# A minibinder against aldose 1-epimerase

The target is aldose 1-epimerase from Paenibacillus.

Target sequence: MNHKAYEELYHGESAVWLQHGPYEAAILPGIGGNLIAFRDNESGYRFLREPEAHEMEAFKSNPGVHGIPVLFPPNRYEDGRFPWNGQTYQFPVNEVETANHLHGFLHTIPWTVEDYGSSEAESYVVVSVTIDEDHPVYAMLPHTFTFRLRYTLNRDGLAQHVLIRNRGNEQHALPACLPYGDQCSVCT

Starting binder sequence: MRDLELKEVKAEDEVDEERGTIRYVYEFEDEDDDRHIRLMVRITIYVDPERNELHMYLELIPRRS

Here is the predicted structure of the unmutated complex.
Amino acid sequence: MNHKAYEELYHGESAVWLQHGPYEAAILPGIGGNLIAFRDNESGYRFLREPEAHEMEAFKSNPGVHGIPVLFPPNRYEDGRFPWNGQTYQFPVNEVETANHLHGFLHTIPWTVEDYGSSEAESYVVVSVTIDEDHPVYAMLPHTFTFRLRYTLNRDGLAQHVLIRNRGNEQHALPACLPYGDQCSVCT
Amino acid sequence: MRDLELKEVKAEDEVDEERGTIRYVYEFEDEDDDRHIRLMVRITIYVDPERNELHMYLELIPRRS
């Protein structure tokens, strides 16, 4: 079975590409680790909404409507107020017409490629980001978190594993809603 | 490569309170019924309080009728 994992551009952006059998996927580490493409090259189908080349500047400005972004904290927060672990944090209001903060920040920032590889069983990539006092997001969410994404492509399709680890403080509750955008139309 | 837009076919959620897992299953179908392409989306959420971790699994599984 054909299998490969490699770095190549996606409309001018650095990407990690995965191939396994008929399937192909692309991940954009620099734009939130977004799974921007999942395709069946044998049948000629695209399973996700991909931006056209001319849409890339708009997509980078608001990367929540293409691919599968990781949204954390998920959902809308009235007046930008995000309650977490018994405290309330202030995020910027970025949906002015409703006075909300929408989608958090993780989908807009660069993530680090930790590893990628392929075998007859799967092709994969791991990306991560750590929010700590040296990270720009820390000013708005002053807690240490590690976020890791593993994308795996095999004969059955694509799997994404999101790991969120709180490294600094006791964690009583995590957001219950899904970190996925409009592509899944899912939030609990 | 053909650009197909898939529309949602709803599925029920499953909650296993004993294991602390939540699972959602969705199916999507090609708007052009002539192709009969479906995509199953399965989402599993698990909290590991001993490690202060939240785990989320998203599976995109193409299906051909």

All structures and outcomes here are computed predictions, plausible but not checked by experiment.

## Mutant 1

With Tyr24→Phe, Arg35→Pro, Glu53→Leu and Leu60→Val in the binder, predicted binding is much weaker than for the starting design, which remains the running best. The mutant cannot be placed reliably on the target. Originally, binder Arg35 lies against target Tyr45, Glu53 forms a salt bridge with target Arg165, and Leu60 meets target Phe38. Proline may disrupt the binder's third strand, but no replacement is isolated.

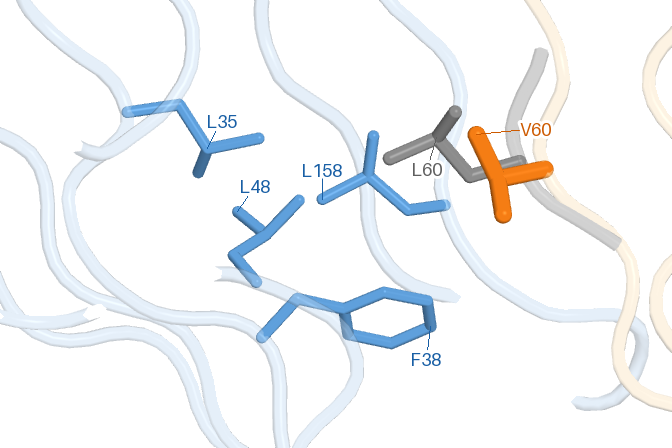
Binder Leu60→Val, with the old side chain gray, the new one orange, and target Leu35, Phe38, Leu48 and Leu158 blue. Here and below, any dashes link polar atoms that lie close in one sampled model; a bond that most other predictions lack is treated as absent in the text.

## Mutant 2

The binder replacements Leu4→Trp, Tyr24→Leu, Leu58→Trp and Arg64→Gly are predicted to be tolerated, without a gain, and are not kept. Trp4 reaches target Phe47 as well as Tyr45, while Trp58 retains the backbone hydrogen bond to target Gln160. Gly64 gives up the hydrogen bond to target Ser43, and binder Met1 leaves target Arg39, Asn41 and Gly44. Gains and losses may cancel.

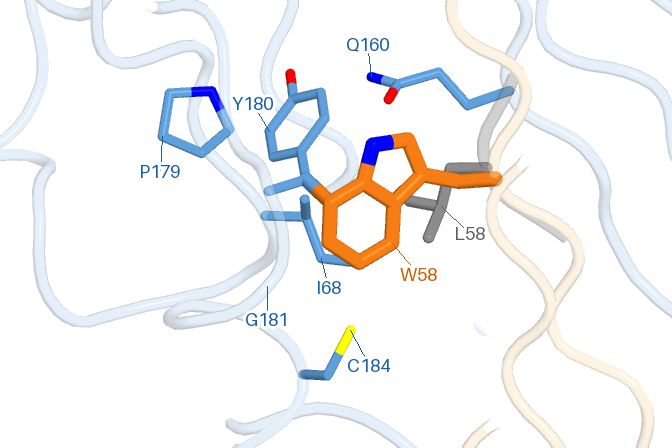
Binder Leu58→Trp with target Ile68, Gln160, Tyr180 and Gly181.

## Mutant 3

A binder carrying Arg35→Lys, Ile37→Asn, Leu39→Met and Glu53→Ile is predicted to bind more weakly than the running best. It shifts on the target, and positions 35 and 37 both lose target Tyr45. Ile53, in the fourth strand, still touches target Arg165 but cannot pair with its charge. These losses plausibly outweigh the new contact between binder Met39 and target Phe38.

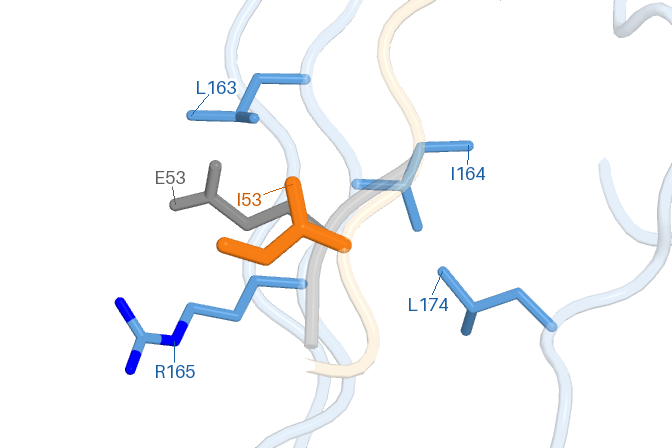
Binder Glu53→Ile with target Leu163 and Arg165.

## Mutant 4

Asp3→Thr, in the binder's N-terminal loop, leaves predicted binding about the same and is not kept. The salt bridge to target Arg46 gives way to a glancing contact, suggesting that this charge pair contributes little overall.

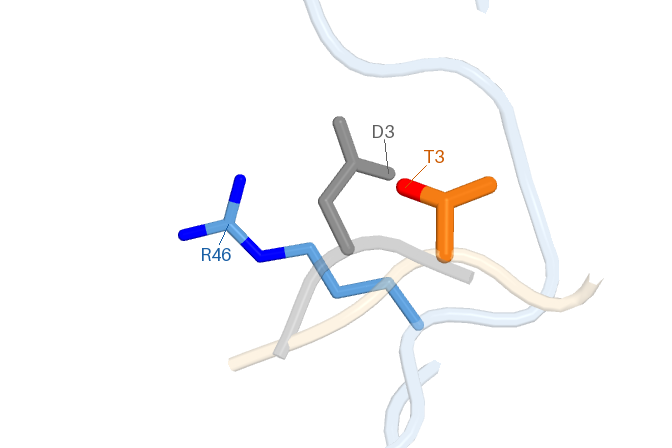
Binder Asp3→Thr with target Arg46.

## Mutant 5

Val47→Leu, in the binder's third strand, is predicted to be tolerated, and the running best stands. Neither side chain contacts the target consistently. Binder Leu54 loses touch with target Leu174 at no evident cost.

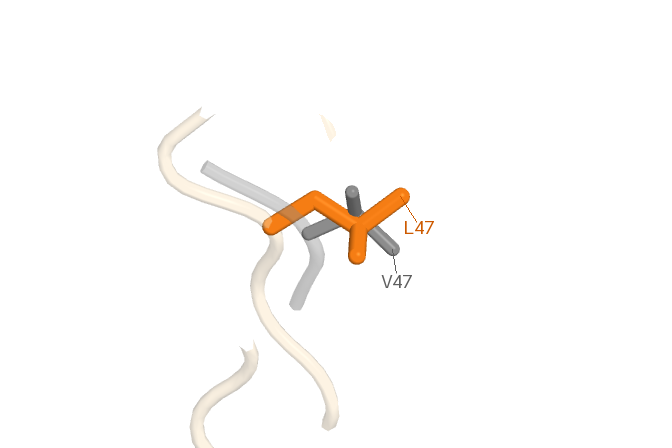
Binder Val47→Leu, with no target residue near enough to draw.

## Mutant 6

With Tyr24→Arg in the binder's second strand, predicted binding is essentially unchanged, so tyrosine stays. It only grazes target Leu178, and arginine finds no lasting partner, which fits a peripheral position.

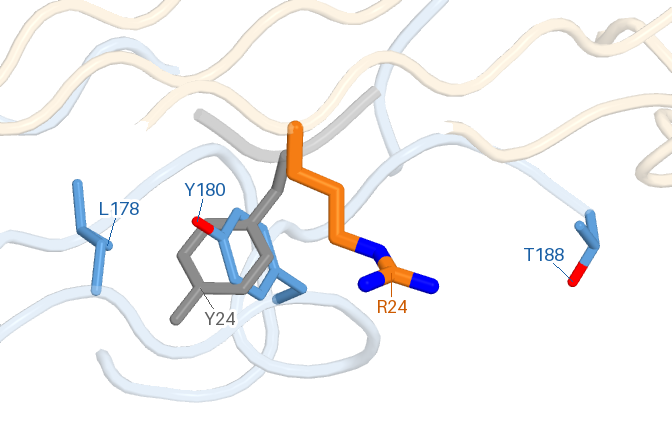
Binder Tyr24→Arg with target Leu178, Tyr180 and Thr188.

## Mutant 7

The His55→Tyr mutant is expected to be a weaker binder. In the binder's fourth strand, His55 hydrogen-bonds to target His161 and rests against target Leu163. Tyrosine touches both but loses the hydrogen bond, probably because its longer side chain puts the polar group out of position.

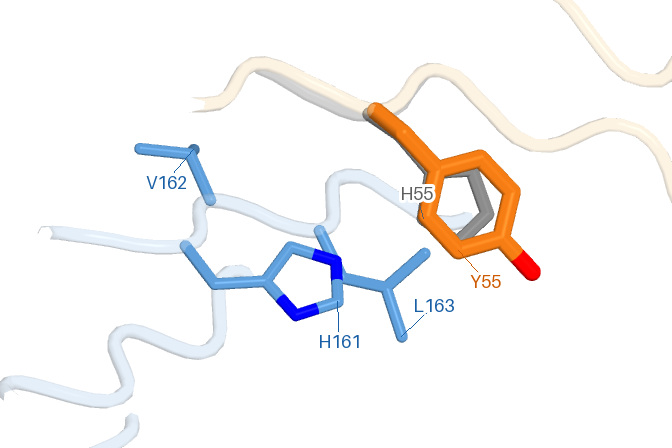
Binder His55→Tyr with target His161, Val162 and Leu163.

## Mutant 8

The Arg64→Ile mutant is predicted to bind more tightly and becomes the running best. At the end of the binder's fourth strand, a hydrogen bond to target Ser43 is exchanged for packing against target Asp40 and Tyr45. A compact hydrophobic side chain may suit the tyrosine ring better than a flexible, charged one. Binder Asp32 also gains a hydrogen bond to target Tyr45, and the backbone of binder Met1 gains one to target Arg46, so part of the benefit may be indirect.

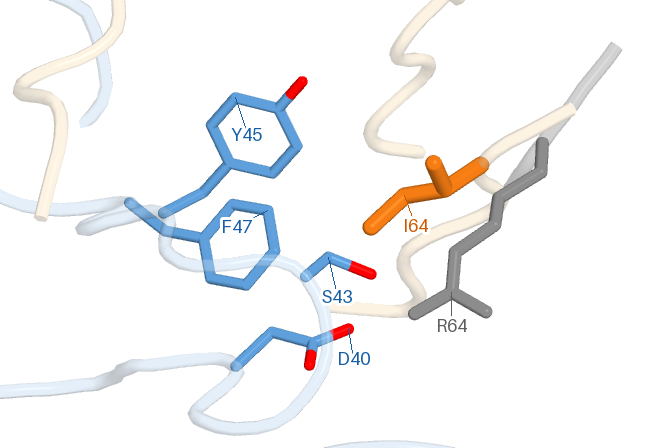
Binder Arg64→Ile with target Asp40, Ser43, Tyr45 and Phe47.

## Mutant 9

Together, Asp3→Thr, Gly20→Leu, Asn52→Gly and Met56→Ser are predicted to be advantageous, and all join Ile64 in the running best. Binder Thr3 leans on target Arg46 in place of the salt bridge, while Leu20 stays off the interface. Gly52 sheds other contacts with target Asn166 but preserves their backbone pairing. Ser56 likewise stays paired with target Val162 and touches target Pro179, giving up methionine's reach to target Leu178 and Tyr180.

Smaller residues might let the paired strands settle more comfortably, but the contacts do not clearly explain the gain or single out a replacement.

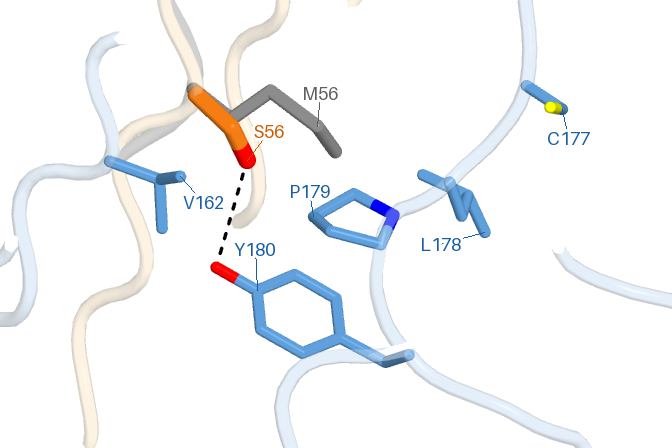
Binder Met56→Ser with target Val162, Leu178, Pro179 and Tyr180.

## Mutant 10

Met1→Leu, Tyr24→Arg, Tyr57→Arg and Pro62→Phe in the binder make predicted binding far weaker. Of methionine's broad contact patch, Leu1 retains only target Arg46, and binder Leu4 loses its backbone bond to that residue. Arg57 lacks tyrosine's hydrogen bond to target His161. Phe62 gains contacts, including backbone pairing with target Asp156, but leaves target Phe38. The damage may have several sources.

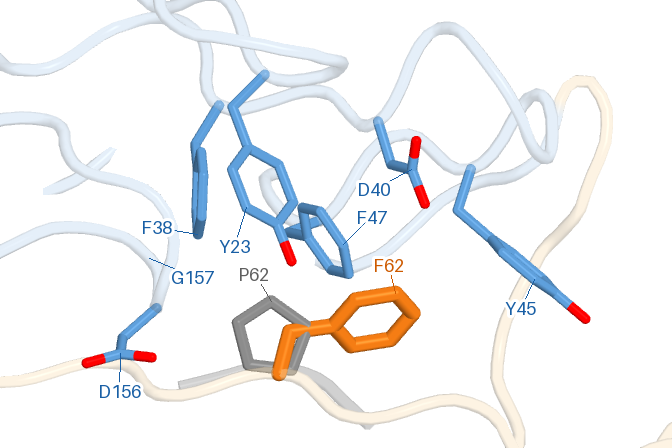
Binder Pro62→Phe with target Tyr23, Phe38, Tyr45, Phe47 and Asp156.

## Mutant 11

The mutant combining Ile37→Val, Leu54→Phe, Tyr57→Leu and Ile61→Phe is expected to be a weaker binder than the running best. Binder Val37 still meets target Tyr45, Phe54 adds target Leu178, and Phe61 makes fuller contact with target Asp156. Leu57, however, cannot hydrogen-bond to target His161. That loss is a plausible cause, which the added packing does not offset.

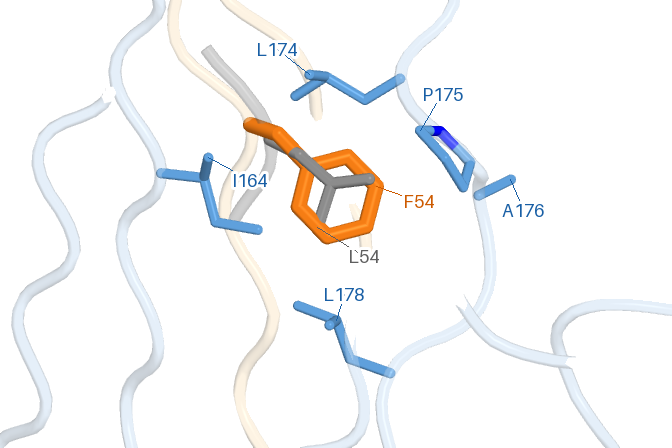
Binder Leu54→Phe with target Ile164, Leu174 and Leu178.

## Mutant 12

The binder replacements Thr3→Glu, Pro49→Asp, Glu53→Tyr and Leu58→Tyr are predicted to be severely damaging. The binder moves, Glu3 loses target Arg46, and Tyr53 forfeits the salt bridge to target Arg165. Position 49 stays out of contact, though removing proline could alter its loop. Tyr58 keeps leucine's contacts with target Ile68 and Gln160, and tryptophan is tolerated there in mutant 2, so bulk alone is an unlikely explanation.

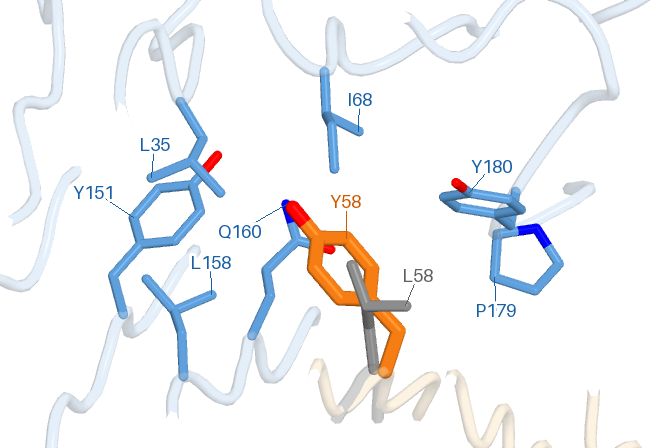
Binder Leu58→Tyr with target Ile68, Gln160 and Tyr180.

## Mutant 13

With Met1→Glu, Tyr24→Leu, Pro62→Trp and Ile64→Lys, the binder is predicted to bind much more weakly. Glu1 only brushes target Gly44 and Arg46, and binder Arg2 loses its backbone bonds to both. Lys64 lacks isoleucine's packing against target Asp40 and Tyr45, which binder Trp62 now contacts. Placing charges at hydrophobic packing positions probably hurts, although the large tryptophan may also displace its neighbours.

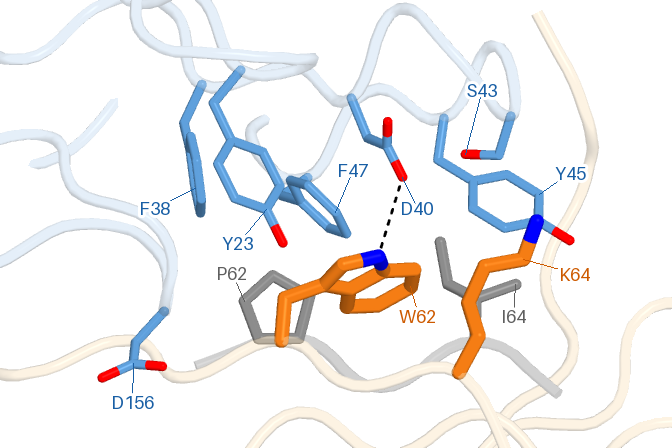
Binder Pro62→Trp and Ile64→Lys with target Tyr23, Asp40, Tyr45 and Phe47.

## Mutant 14

For binder Met40→Arg, Gly52→Asn, Tyr57→Leu and Ile61→Phe, predicted binding is weaker. Position 40 remains off the interface, and Asn52 restores packing against target Asn166. As in mutant 11, Phe61 lies against target Asp156 and Leu57 loses the hydrogen bond to target His161. The repeated outcome casts suspicion on this shared pair without separating them.

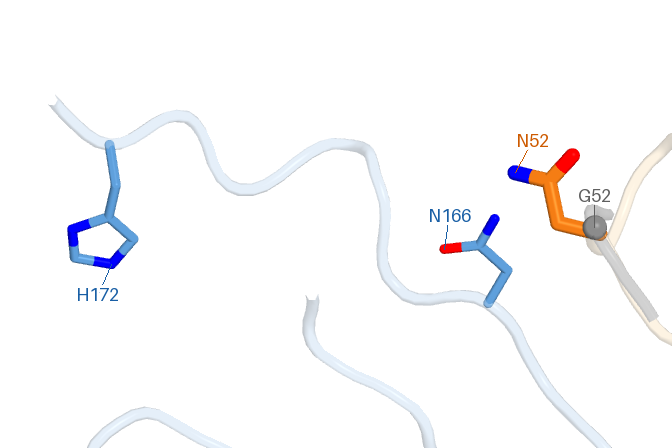
Binder Gly52→Asn with target Asn166 and His172.

## Mutant 15

Leu4→Glu, in the binder's N-terminal loop, is predicted to be highly damaging. Leucine sits against target Tyr45 and Phe47 while its backbone bonds to target Arg46. Glutamate keeps only the Tyr45 contact, and binder Met1 also leaves target Arg39, Asn41 and Gly44. A carboxylate is costly to bury against aromatic rings, which probably loosens the loop. The same Met1 losses accompany an unchanged prediction in mutant 2, pointing to position 4 itself as the main problem.

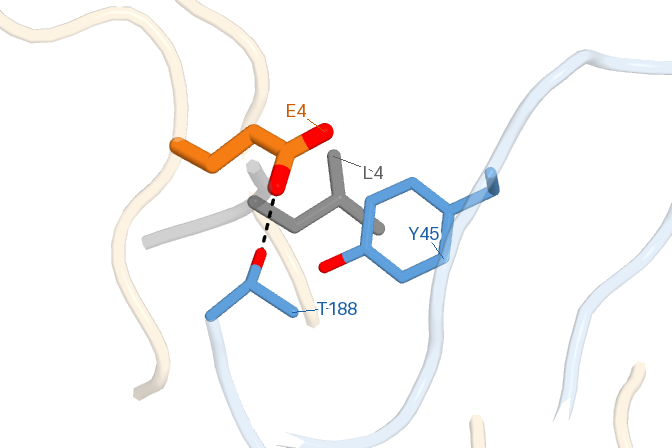
Binder Leu4→Glu with target Tyr45 and Thr188, the old binder superimposed on the new pose.

## Mutant 16

Ile61→Leu, in the binder's fourth strand, is predicted to be tolerated and is not kept. Leucine meets target Asp156 more fully, but a hydrocarbon presumably gains little beside an acidic residue.

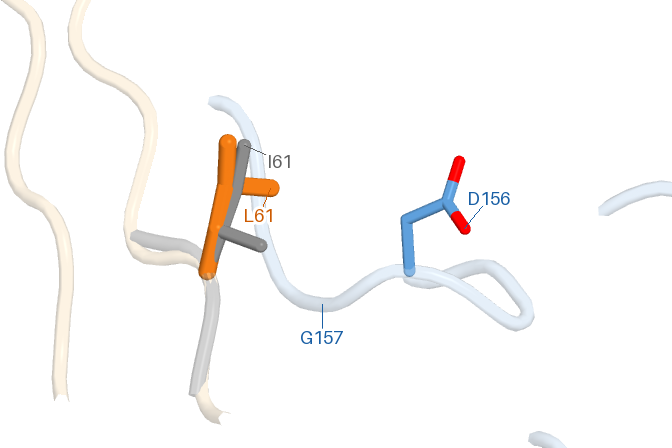
Binder Ile61→Leu with target Asp156 and Gly157.

## Mutant 17

The mutant with Leu4→Phe, Leu58→Lys, Leu60→Gln and Pro62→Ile is expected to be a far weaker binder. No dependable pose emerges, so its contacts are unknown. In the running best, binder Leu58 touches target Ile68, Leu60 covers target Phe38 and Leu158, and Pro62 sits among target Tyr23, Phe38 and Phe47. Lysine and glutamine seem poor matches for this hydrophobic surface, though the other replacements may contribute.

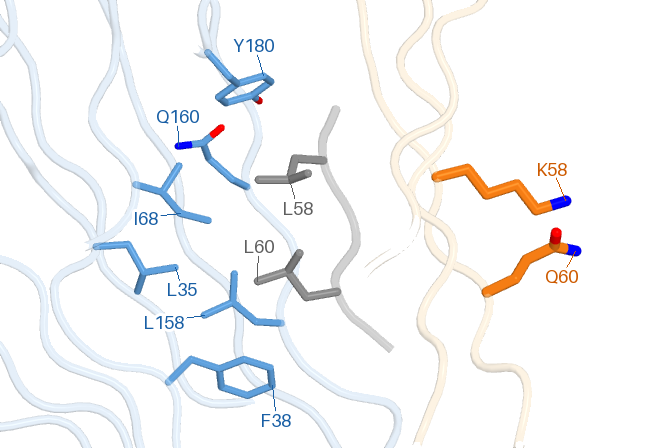
Binder Leu60→Gln and Leu58→Lys, superimposed on the earlier design's pose, with target Phe38, Ile68, Leu158 and Gln160.

## Mutant 18

After Arg2→Lys, Leu4→Ala, Leu58→Val and Ile61→Arg in the binder, predicted binding is much weaker. The pose changes, and positions 2 and 4 lose their backbone bonds to the target. Ala4 scarcely reaches target Tyr45 and loses target Phe47, Val58 leaves target Ile68, and Arg61 makes only marginal contact. Shortening both leucines may remove packing that holds the binder in place.

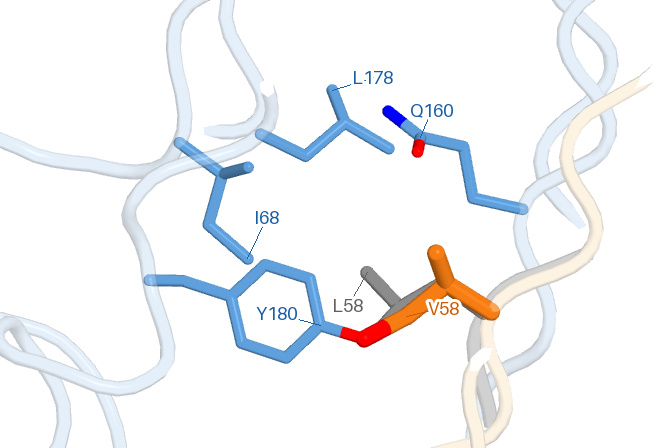
Binder Leu58→Val with target Ile68, Gln160, Leu178 and Tyr180.

## What the predictions favor

The overall best is mutant 9, predicted to bind far more tightly than the starting design. It carries Asp3→Thr, Gly20→Leu, Asn52→Gly, Met56→Ser and Arg64→Ile.

Final binder sequence: MRTLELKEVKAEDEVDEERLTIRYVYEFEDEDDDRHIRLMVRITIYVDPERGELHSYLELIPRIS

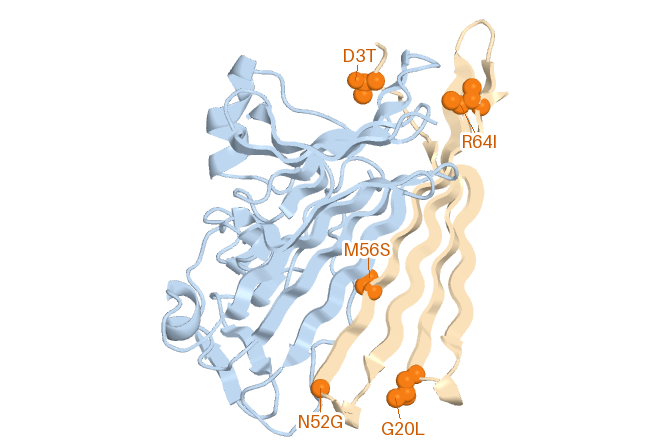
The final complex, with the target pale blue, the binder pale orange and side chains that differ from the start as orange spheres.

The predictions favor a binder whose fourth strand pairs, backbone to backbone, with the target strand from Leu158 to Asn166. On one face, binder Leu54, Leu58, Leu60, Pro62 and Ile64 supply nonpolar packing, with the clearest evidence for Ile64 beside target Tyr45. Small residues at binder positions 52 and 56 are favored, though only as part of a group. On the other face, polar partners are preferred: binder His55 for target His161 and, less certainly, Tyr57 for the same histidine and Glu53 for target Arg165.

The binder's N-terminal loop provides another modelled anchor, bonding through its backbone to target Gly44 and Arg46. It favors a sizeable hydrophobic residue at position 4 against target Tyr45 and Phe47, and possibly methionine at position 1. Binder positions 3, 24, 47 and 61 each tolerate the single replacement tried.

The predictions argue against glutamate at binder position 4 and tyrosine at 55. On the less direct evidence of combined replacements, they also disfavor charged or polar side chains on the hydrophobic patch at 58 and 60, large aromatics at 62, and loss of the acid at 53.